Fitting a helical minibinder to a Pseudomonas dehydrogenase

The chemical problem at this site was to cover a mixed surface. Our target, an FAD/FMN-containing dehydrogenase from Pseudomonas, presented methionine, leucine and valine alongside charged and polar side chains. Covering greasy groups is favorable, but stripping water from polar ones is costly unless they find new partners.

Target sequence: MRTWLLLILSLSCPPLLAEQALPVRDAWTLSDQFDQPFTLDGQTRVLMIARSMSSARLVNSAVEHTPKGYLEQRGVVFVADIEKLPSLVQAVLVPNMRSATYRILLDRDGQVAERYAGDRDSVQWLEMQGGSVTRERRFSDLPGLRQALAGLVASRAVSDSGAAFGQATHGVTATGKDHSKGKGDNNPAQQ

Starting binder, 63 residues: MKKKKSEEEERELRFVRAMAEAFAEARKRAEGGSEEDRAEYMRQIFSAFEEFEKFMEKLKKKQ

The predicted pose of the binder on its target:
């Protein structure tokens, strides 16, 4: 009759406004060459758009000798507009893109290419913040495109402590090697 | 009209087969090979589809 004394409210911390993804007003979704979806989010720093095979080839030349994950580590997303190719040709092209070491988003109906007006003969380079375009450039030459890509890493390293930002791929901060790997607890977000 | 669509599809299929045959050697090298072999395969892929785009544009202008 007098034992209520411990009034300890279990504090359920409500999920706060701590959502990590930045809101993107005009989000779009495309499939890559492996049929995996990508939705524009606030972590995209640069959107490259190629509207012809000629400009897509320029992008390939700029990244063909770069390590796996080069574009992703720089927050760069590549969209190839293939809508002008007949559907049968697209169906053959897309599986062959799987030999690339980088992700290629495929715009089959102009959804993205029409949103960001650009030309066919250059690589459109859209600098992004929070899903909004802050600056546009166009590249028609290989050295210029390569230099712009390399500059993204240098810009990040100069602005702050550098590399920690690009290493969030596993969510593990310790540099200790993961030797066993036998647990299959790998985060599925790694693709 | 109906014949035109069938002929256009046959032309597209022939083009696709011709490209696949042209890639056979590079694909074999890419499958068994180095990063350079894969890069060469991707160069040939983009180059061939660029030529296909140019070809299709010429066909449209003939009409």
């Amino acid at each position: 009759m007098r034992t209520w004394l411990l009034l300890i409210l279990s504090l359920s911390c409500p999920p706060l406004l701590a959502e990590q993804a930045l809101p993107v007003r005009d989000a779009w979704t495309l499939s890559d060459q492996f049929d995996q979806p990508f939705t524009l989010d606030g972590q995209t720093r640069v959107l490259m758009i190629a509207r012809s095979m000629s400009s897509a080839r320029l992008v390939n030349s700029a990244v063909e000798h770069t390590p796996k994950g080069y574009l992703e580590q720089r927050g760069v997303v590549f969209v190839a507009d293939i809508e002008k190719l007949p559907s049968l040709v697209q169906a053959v092209l897309v599986p062959n893109m799987r030999s690339a070491t980088y992700r290629i988003l495929l715009d089959r109906d102009g959804q993205v290419a029409e949103r960001y007006a650009g030309d066919r003969d250059s690589v459109q380079w859209l600098e992004m913040q929070g899903g909004s375009v802050t600056r546009e450039r166009r590249f028609s030459d290989l050295p210029g495109l390569r230099q712009a890509l390399a500059g993204l890493v240098a810009s990040r390293a100069v602005s702050d402590s550098g590399a920690a930002f690009g290493q969030a791929t596993h969510g593990v901060t310790a540099t200790g090697k993961d030797h066993s790997k036998g647990k299959g607890d790998n985060n599925p977000a790694q693709q | 009209m109906k014949k035109k669509k069938s002929e256009e599809e046959e032309r597209e299929l022939r083009f696709v087969r011709a490209m696949a045959e042209a890639f056979a050697e590079a694909r074999k090298r890419a499958e068994g090979g180095s990063e350079e072999d894969r890069a060469e395969y991707m160069r040939q892929i983009f180059s061939a589809f660029e030529e296909f785009e140019k070809f299709m544009e010429k066909l449209k202008k003939k009409q």

All structures and binding outcomes here were computed, with no assay behind them. Each design was compared with the baseline, the best binder so far, and mutations always refer to the binder.

Design 1. With E50P, the binder was predicted to be far looser than the baseline. Binder Glu50 had formed a salt bridge with target Arg57 and rested against Met53 and Ser54. The mutant could not be reliably placed, plausibly because proline both removes the charge and disrupts a helix.

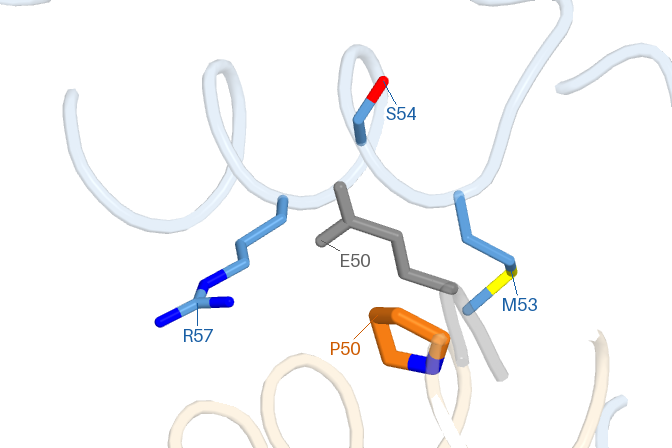
E50P near target Met53, Ser54 and Arg57, with the old side chain gray, the new one orange and target residues blue, as in all close-ups. Throughout, dashed lines are the polar contacts of just the one model drawn; the text goes by what most predictions agree on, which may be fewer bonds.

Design 2. When the binder carried R38K, its predicted affinity held about steady. Arginine had lain against target Ser99, which lysine only grazed, suggesting that this contact mattered little. The baseline stayed.

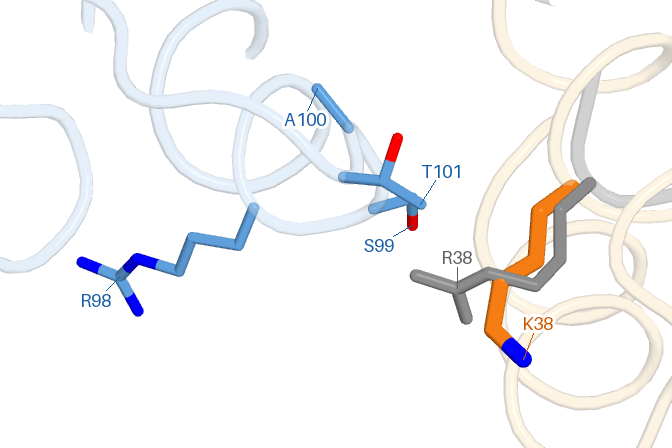
R38K beside target Ser99, Ala100 and Thr101.

Design 3. Engineering in R43K/F52Q/E53V gave the target a much looser predicted partner. Binder Arg43 had paired with target Glu64, and Phe52 had covered target Val89. Binder Glu53 had made a salt bridge to target Arg120 and a hydrogen bond to the Met53 backbone. No dependable pose emerged, and the blame could not be apportioned.

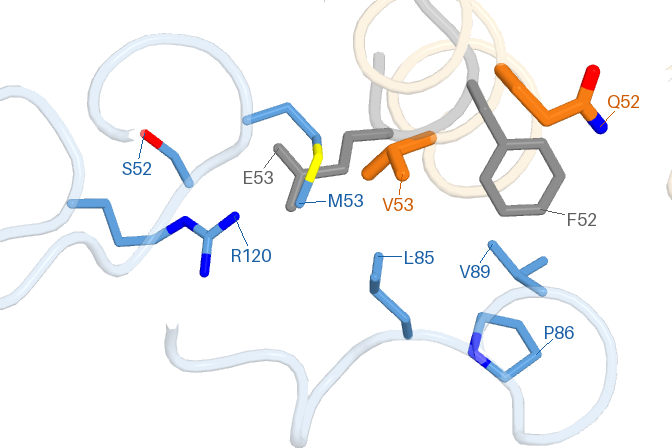
F52Q/E53V near target Met53, Val89 and Arg120.

Design 4. Once E12F/Y41R/E50M was made, modelled recognition deteriorated sharply. Binder Phe12 added target Val89 to its Pro86 contact, while position 41 moved its hydrogen bond from target Asn96 to Ser99. Binder Met50 touched target Arg57 but could not pair with its charge. Either lost polar interaction might have outweighed the added packing.

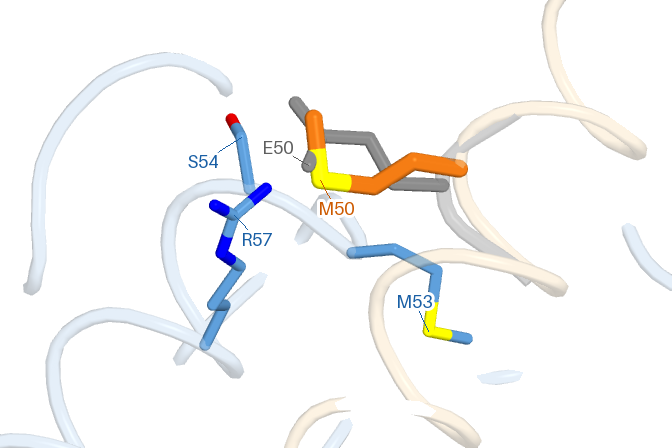
E50M beside target Met53, Ser54 and Arg57.

Design 5. F46L left the binder predicted to be on par with the baseline, and was not kept. Leucine retained target Arg57 and Asn60 but gave up Ala56 and Met97. Apparently an aromatic ring was not essential here.

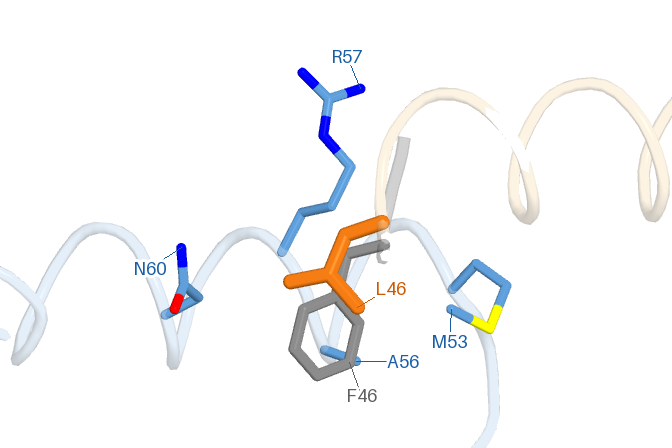
F46L near target Ala56, Arg57 and Asn60, with the old binder overlaid on the new pose.

Design 6. With the binder carrying E12L/F46Y/F52W, predicted affinity fell. Binder Leu12 added target Leu88 and Val89, and Trp52 added target Pro86. Binder Tyr46 gained a hydrogen bond to target Tyr102 but lost Met97. These mostly richer contacts did not explain the decline.

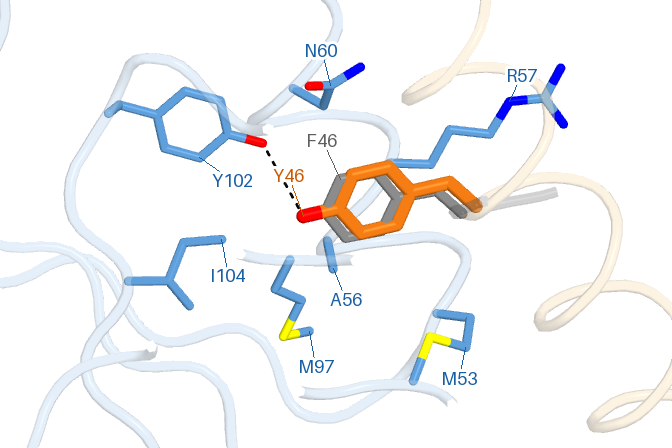
F46Y among target Ala56, Arg57, Asn60, Met97 and Tyr102.

Design 7. R27K/S47Y/E53L made the binder a looser partner in the model. Positions 27 and 47 only brushed the target, before and after. Binder Leu53 lay against target Met53 and Leu85, without glutamate's backbone hydrogen bond or bridge to Arg120. That made E53L the leading suspect, though it was not isolated.

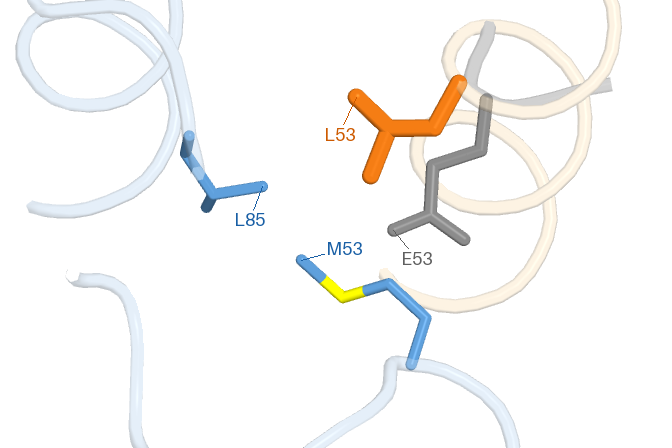
E53L near target Met53 and Leu85, with the old binder overlaid on the new pose.

Design 8. After E36R, predicted recognition continued essentially unaltered. Glutamate had only skimmed target His65, and arginine found no lasting partner, so the charge reversal was probably too peripheral to matter. The baseline stayed.

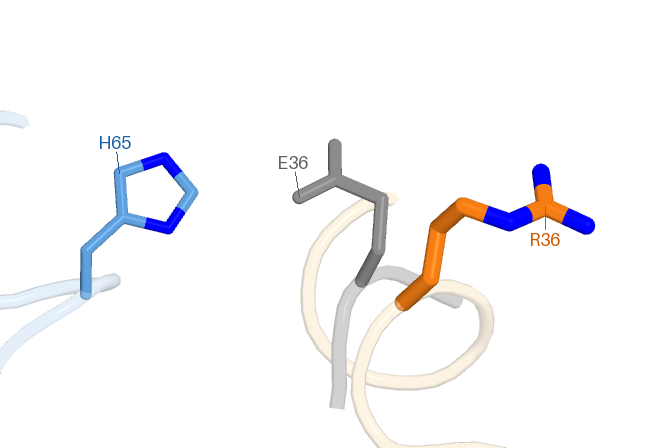
E36R near target His65.

Design 9. With V16H, the binder was again computed to be level with the baseline, which we kept. Histidine held target Val89 and exchanged Val92 for Leu88. Binder Met19 and Phe23 took up target Val92, perhaps compensating.

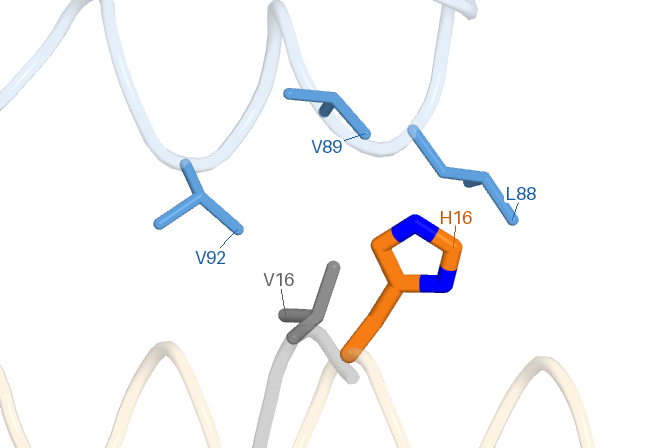
V16H near target Leu88, Val89 and Val92, with the old binder overlaid on the new pose.

Design 10. When the binder carried R27Y/R38T/R43N, predicted affinity dropped steeply. Binder Tyr27 had no stable contact, and Thr38 just grazed target Ser99 and Thr101. Position 43 lost its salt bridge to target Glu64 and lay against Arg57 instead. That loss was a plausible cause, which a new hydrogen bond from binder Ser47 to target Arg57 did not offset.

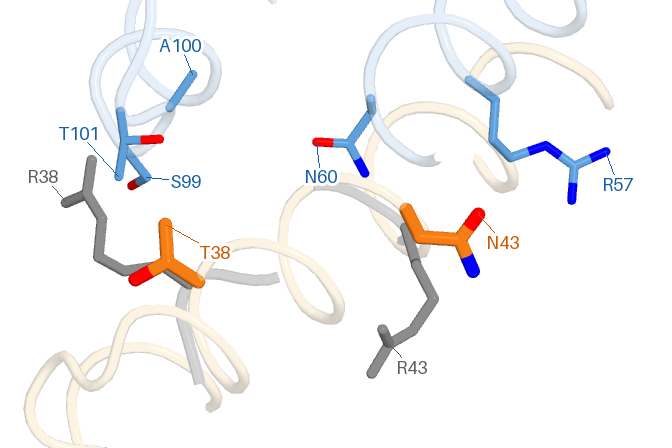
R38T/R43N near target Arg57, Asn60, Ser99 and Thr101, with the old binder overlaid on the new pose.

Design 11. Engineering in E53N alone produced a far looser predicted partner, with no trustworthy pose. Asparagine can hydrogen-bond, but it is shorter than glutamate and neutral. Like valine and leucine earlier, it could not form a salt bridge with target Arg120, suggesting that this position needed its carboxylate.

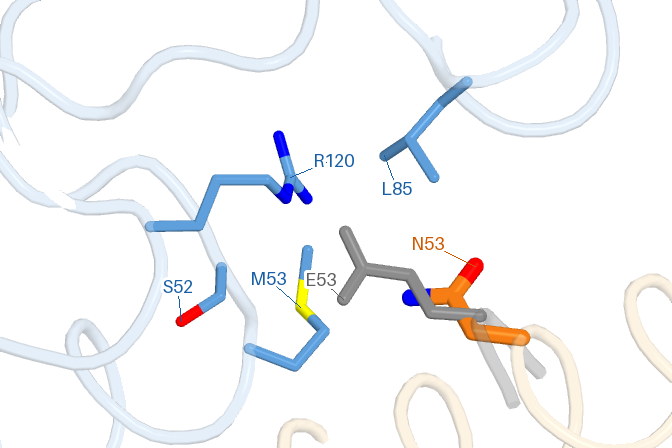
E53N near target Ser52, Met53 and Arg120.

Design 12. With Y41H/I45Y/E53L made, modelled recognition deteriorated badly. Binder His41 lay against target Ser99, abandoning the hydrogen bond to Asn96. Binder Tyr45 kept target Asn96 and hydrogen-bonded to the Leu93 backbone, while binder Phe46 lost target Met97. Leu53 again forfeited the binder's bridge to target Arg120, leaving several possible causes.

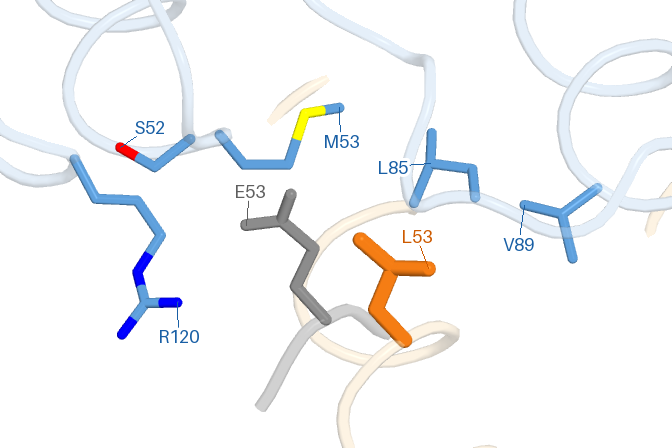
E53L near target Met53, Leu85 and Arg120.

Design 13. With F23L, the binder was predicted to be tighter, and it became the new baseline. Neither side chain touched the target consistently, and binder Arg38 lost its packing against target Ser99, so the contacts did not explain the gain. Leucine may have helped the binder's own helices settle together.

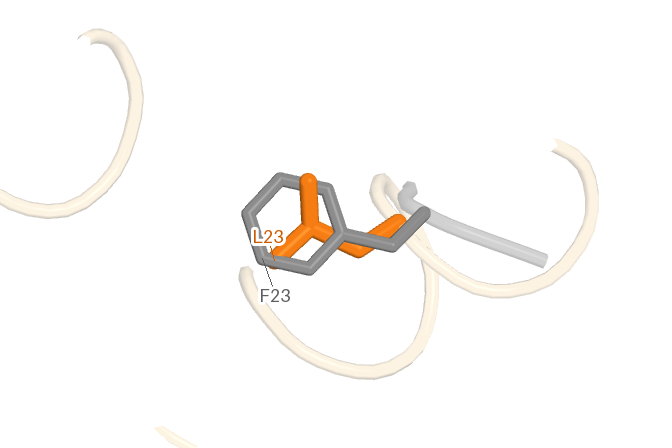
F23L, with no target residue close enough to draw.

Design 14. When this baseline carried I45W, predicted affinity fell a long way. Isoleucine had rested on target Asn96, and tryptophan also reached Leu93 and Met97. However, binder Phe46 lost target Met97, and binder Phe52 lost target Pro86. As with tyrosine here earlier, a bulky ring may have displaced its neighbors.

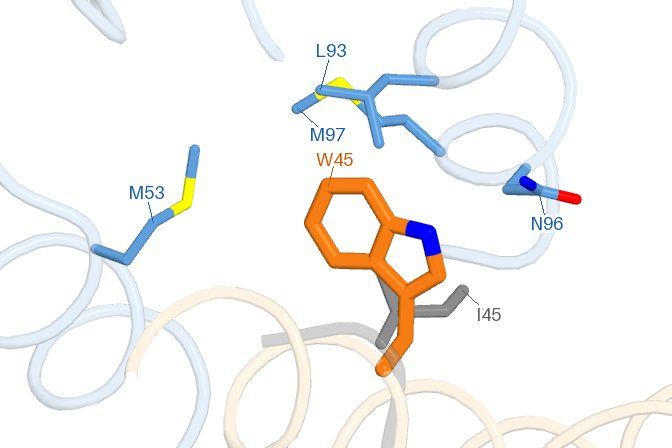
I45W against target Leu93, Asn96 and Met97.

Design 15. Engineering in F46Y alone left an essentially unchanged predicted partner. Tyrosine kept phenylalanine's contacts, added target Met53 and hydrogen-bonded to target Tyr102. The bond perhaps only repaid the cost of taking the hydroxyl out of water. The baseline stayed.

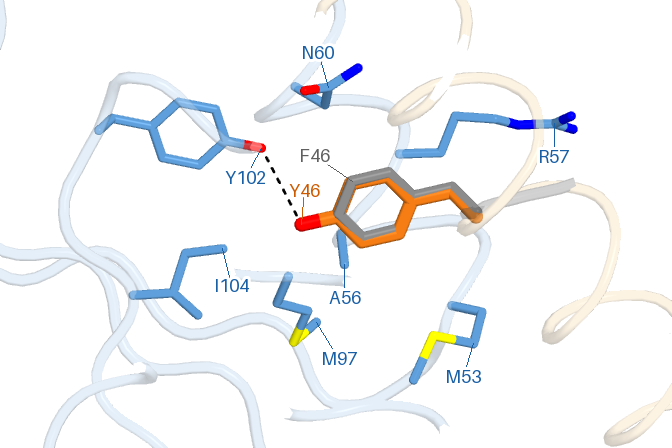
F46Y among target Met53, Arg57, Met97 and Tyr102.

Design 16. Once A39R/F46Y/S47A was made, predicted recognition improved, and all three mutations joined F23L in the baseline. Binder Ala39 had hardly reached target Glu64, whereas arginine hydrogen-bonded to its backbone and lay against it and His65. Binder Tyr46 again bonded to target Tyr102, position 47 still only brushed target Arg57, and binder Val16 lost target Val92. Since F46Y alone had been neutral, Arg39 was an attractive explanation, but helix-favoring Ala47 or the combination could have been responsible.

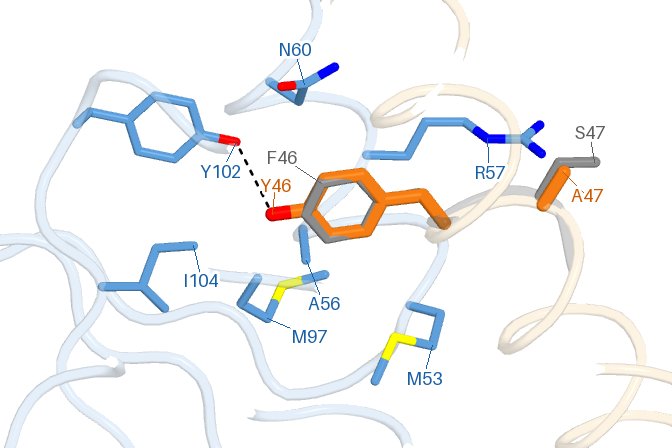
F46Y/S47A near target Arg57, Asn60, Met97 and Tyr102.

Design 17. With F15K/A26K/M42S, the binder was predicted to be far looser. Binder Met42 had covered target Met97, Ser99 and Ala100, whereas serine made only glancing contacts, and binder Phe52 lost target Leu85 and Pro86. Positions 15 and 26 never held the target, but lysines there might have disturbed the binder's fold, so M42S could not be singled out.

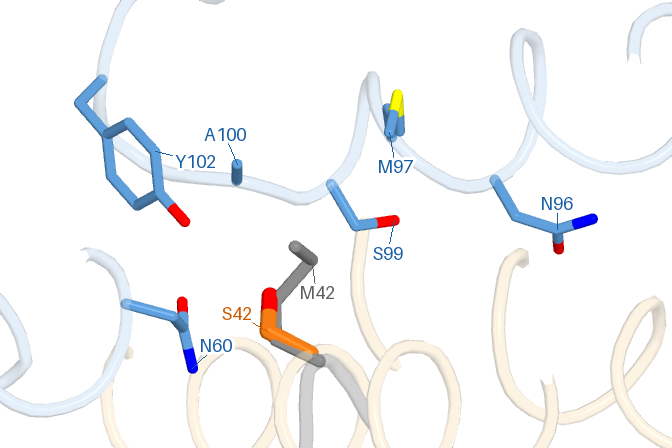
M42S near target Asn60, Met97, Ser99 and Ala100.

Design 18. When the binder carried R17K, predicted affinity stayed about level. Neither residue engaged the target steadily, and the positive charge was conserved. The baseline stayed.

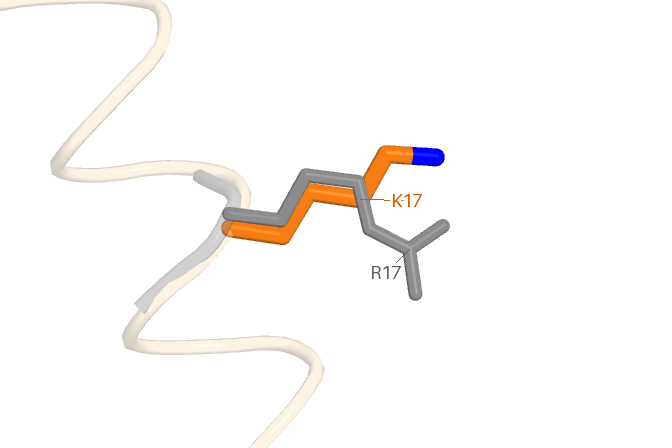
R17K, with no target residue close enough to draw.

The best binder overall was design 16, carrying F23L/A39R/F46Y/S47A. It was predicted to bind better than the start, with a confidently modelled interface.

Final binder: MKKKKSEEEERELRFVRAMAEALAEARKRAEGGSEEDRREYMRQIYAAFEEFEKFMEKLKKKQ

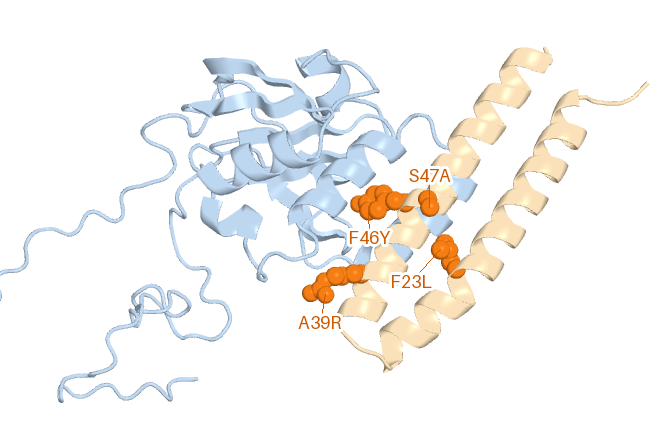
The final complex, with the target pale blue, the binder pale orange and side chains that differ from the start as orange spheres.

So what did this target want? The predictions favored an interface carried mainly by the binder's second helix, with charges matched. The clearest case was binder Glu53 facing target Arg120 and the Met53 backbone. Binder Glu50 facing target Arg57, and Arg43 facing target Glu64, had less direct support, as did Arg39 reaching the Glu64 backbone and Tyr41 bonding to target Asn96.

Between these polar groups, the predictions favored hydrophobic side chains that fitted: binder Met42 and Ile45 near target Met97, and binder Phe49, never varied, and Phe52 around target Val89. Position 46 accepted leucine, phenylalanine or tyrosine, and leucine was preferred to phenylalanine at 23, away from the contacts. The predictions argued against neutralizing the salt bridges, putting proline in the binding helix, or crowding position 45 with a large ring.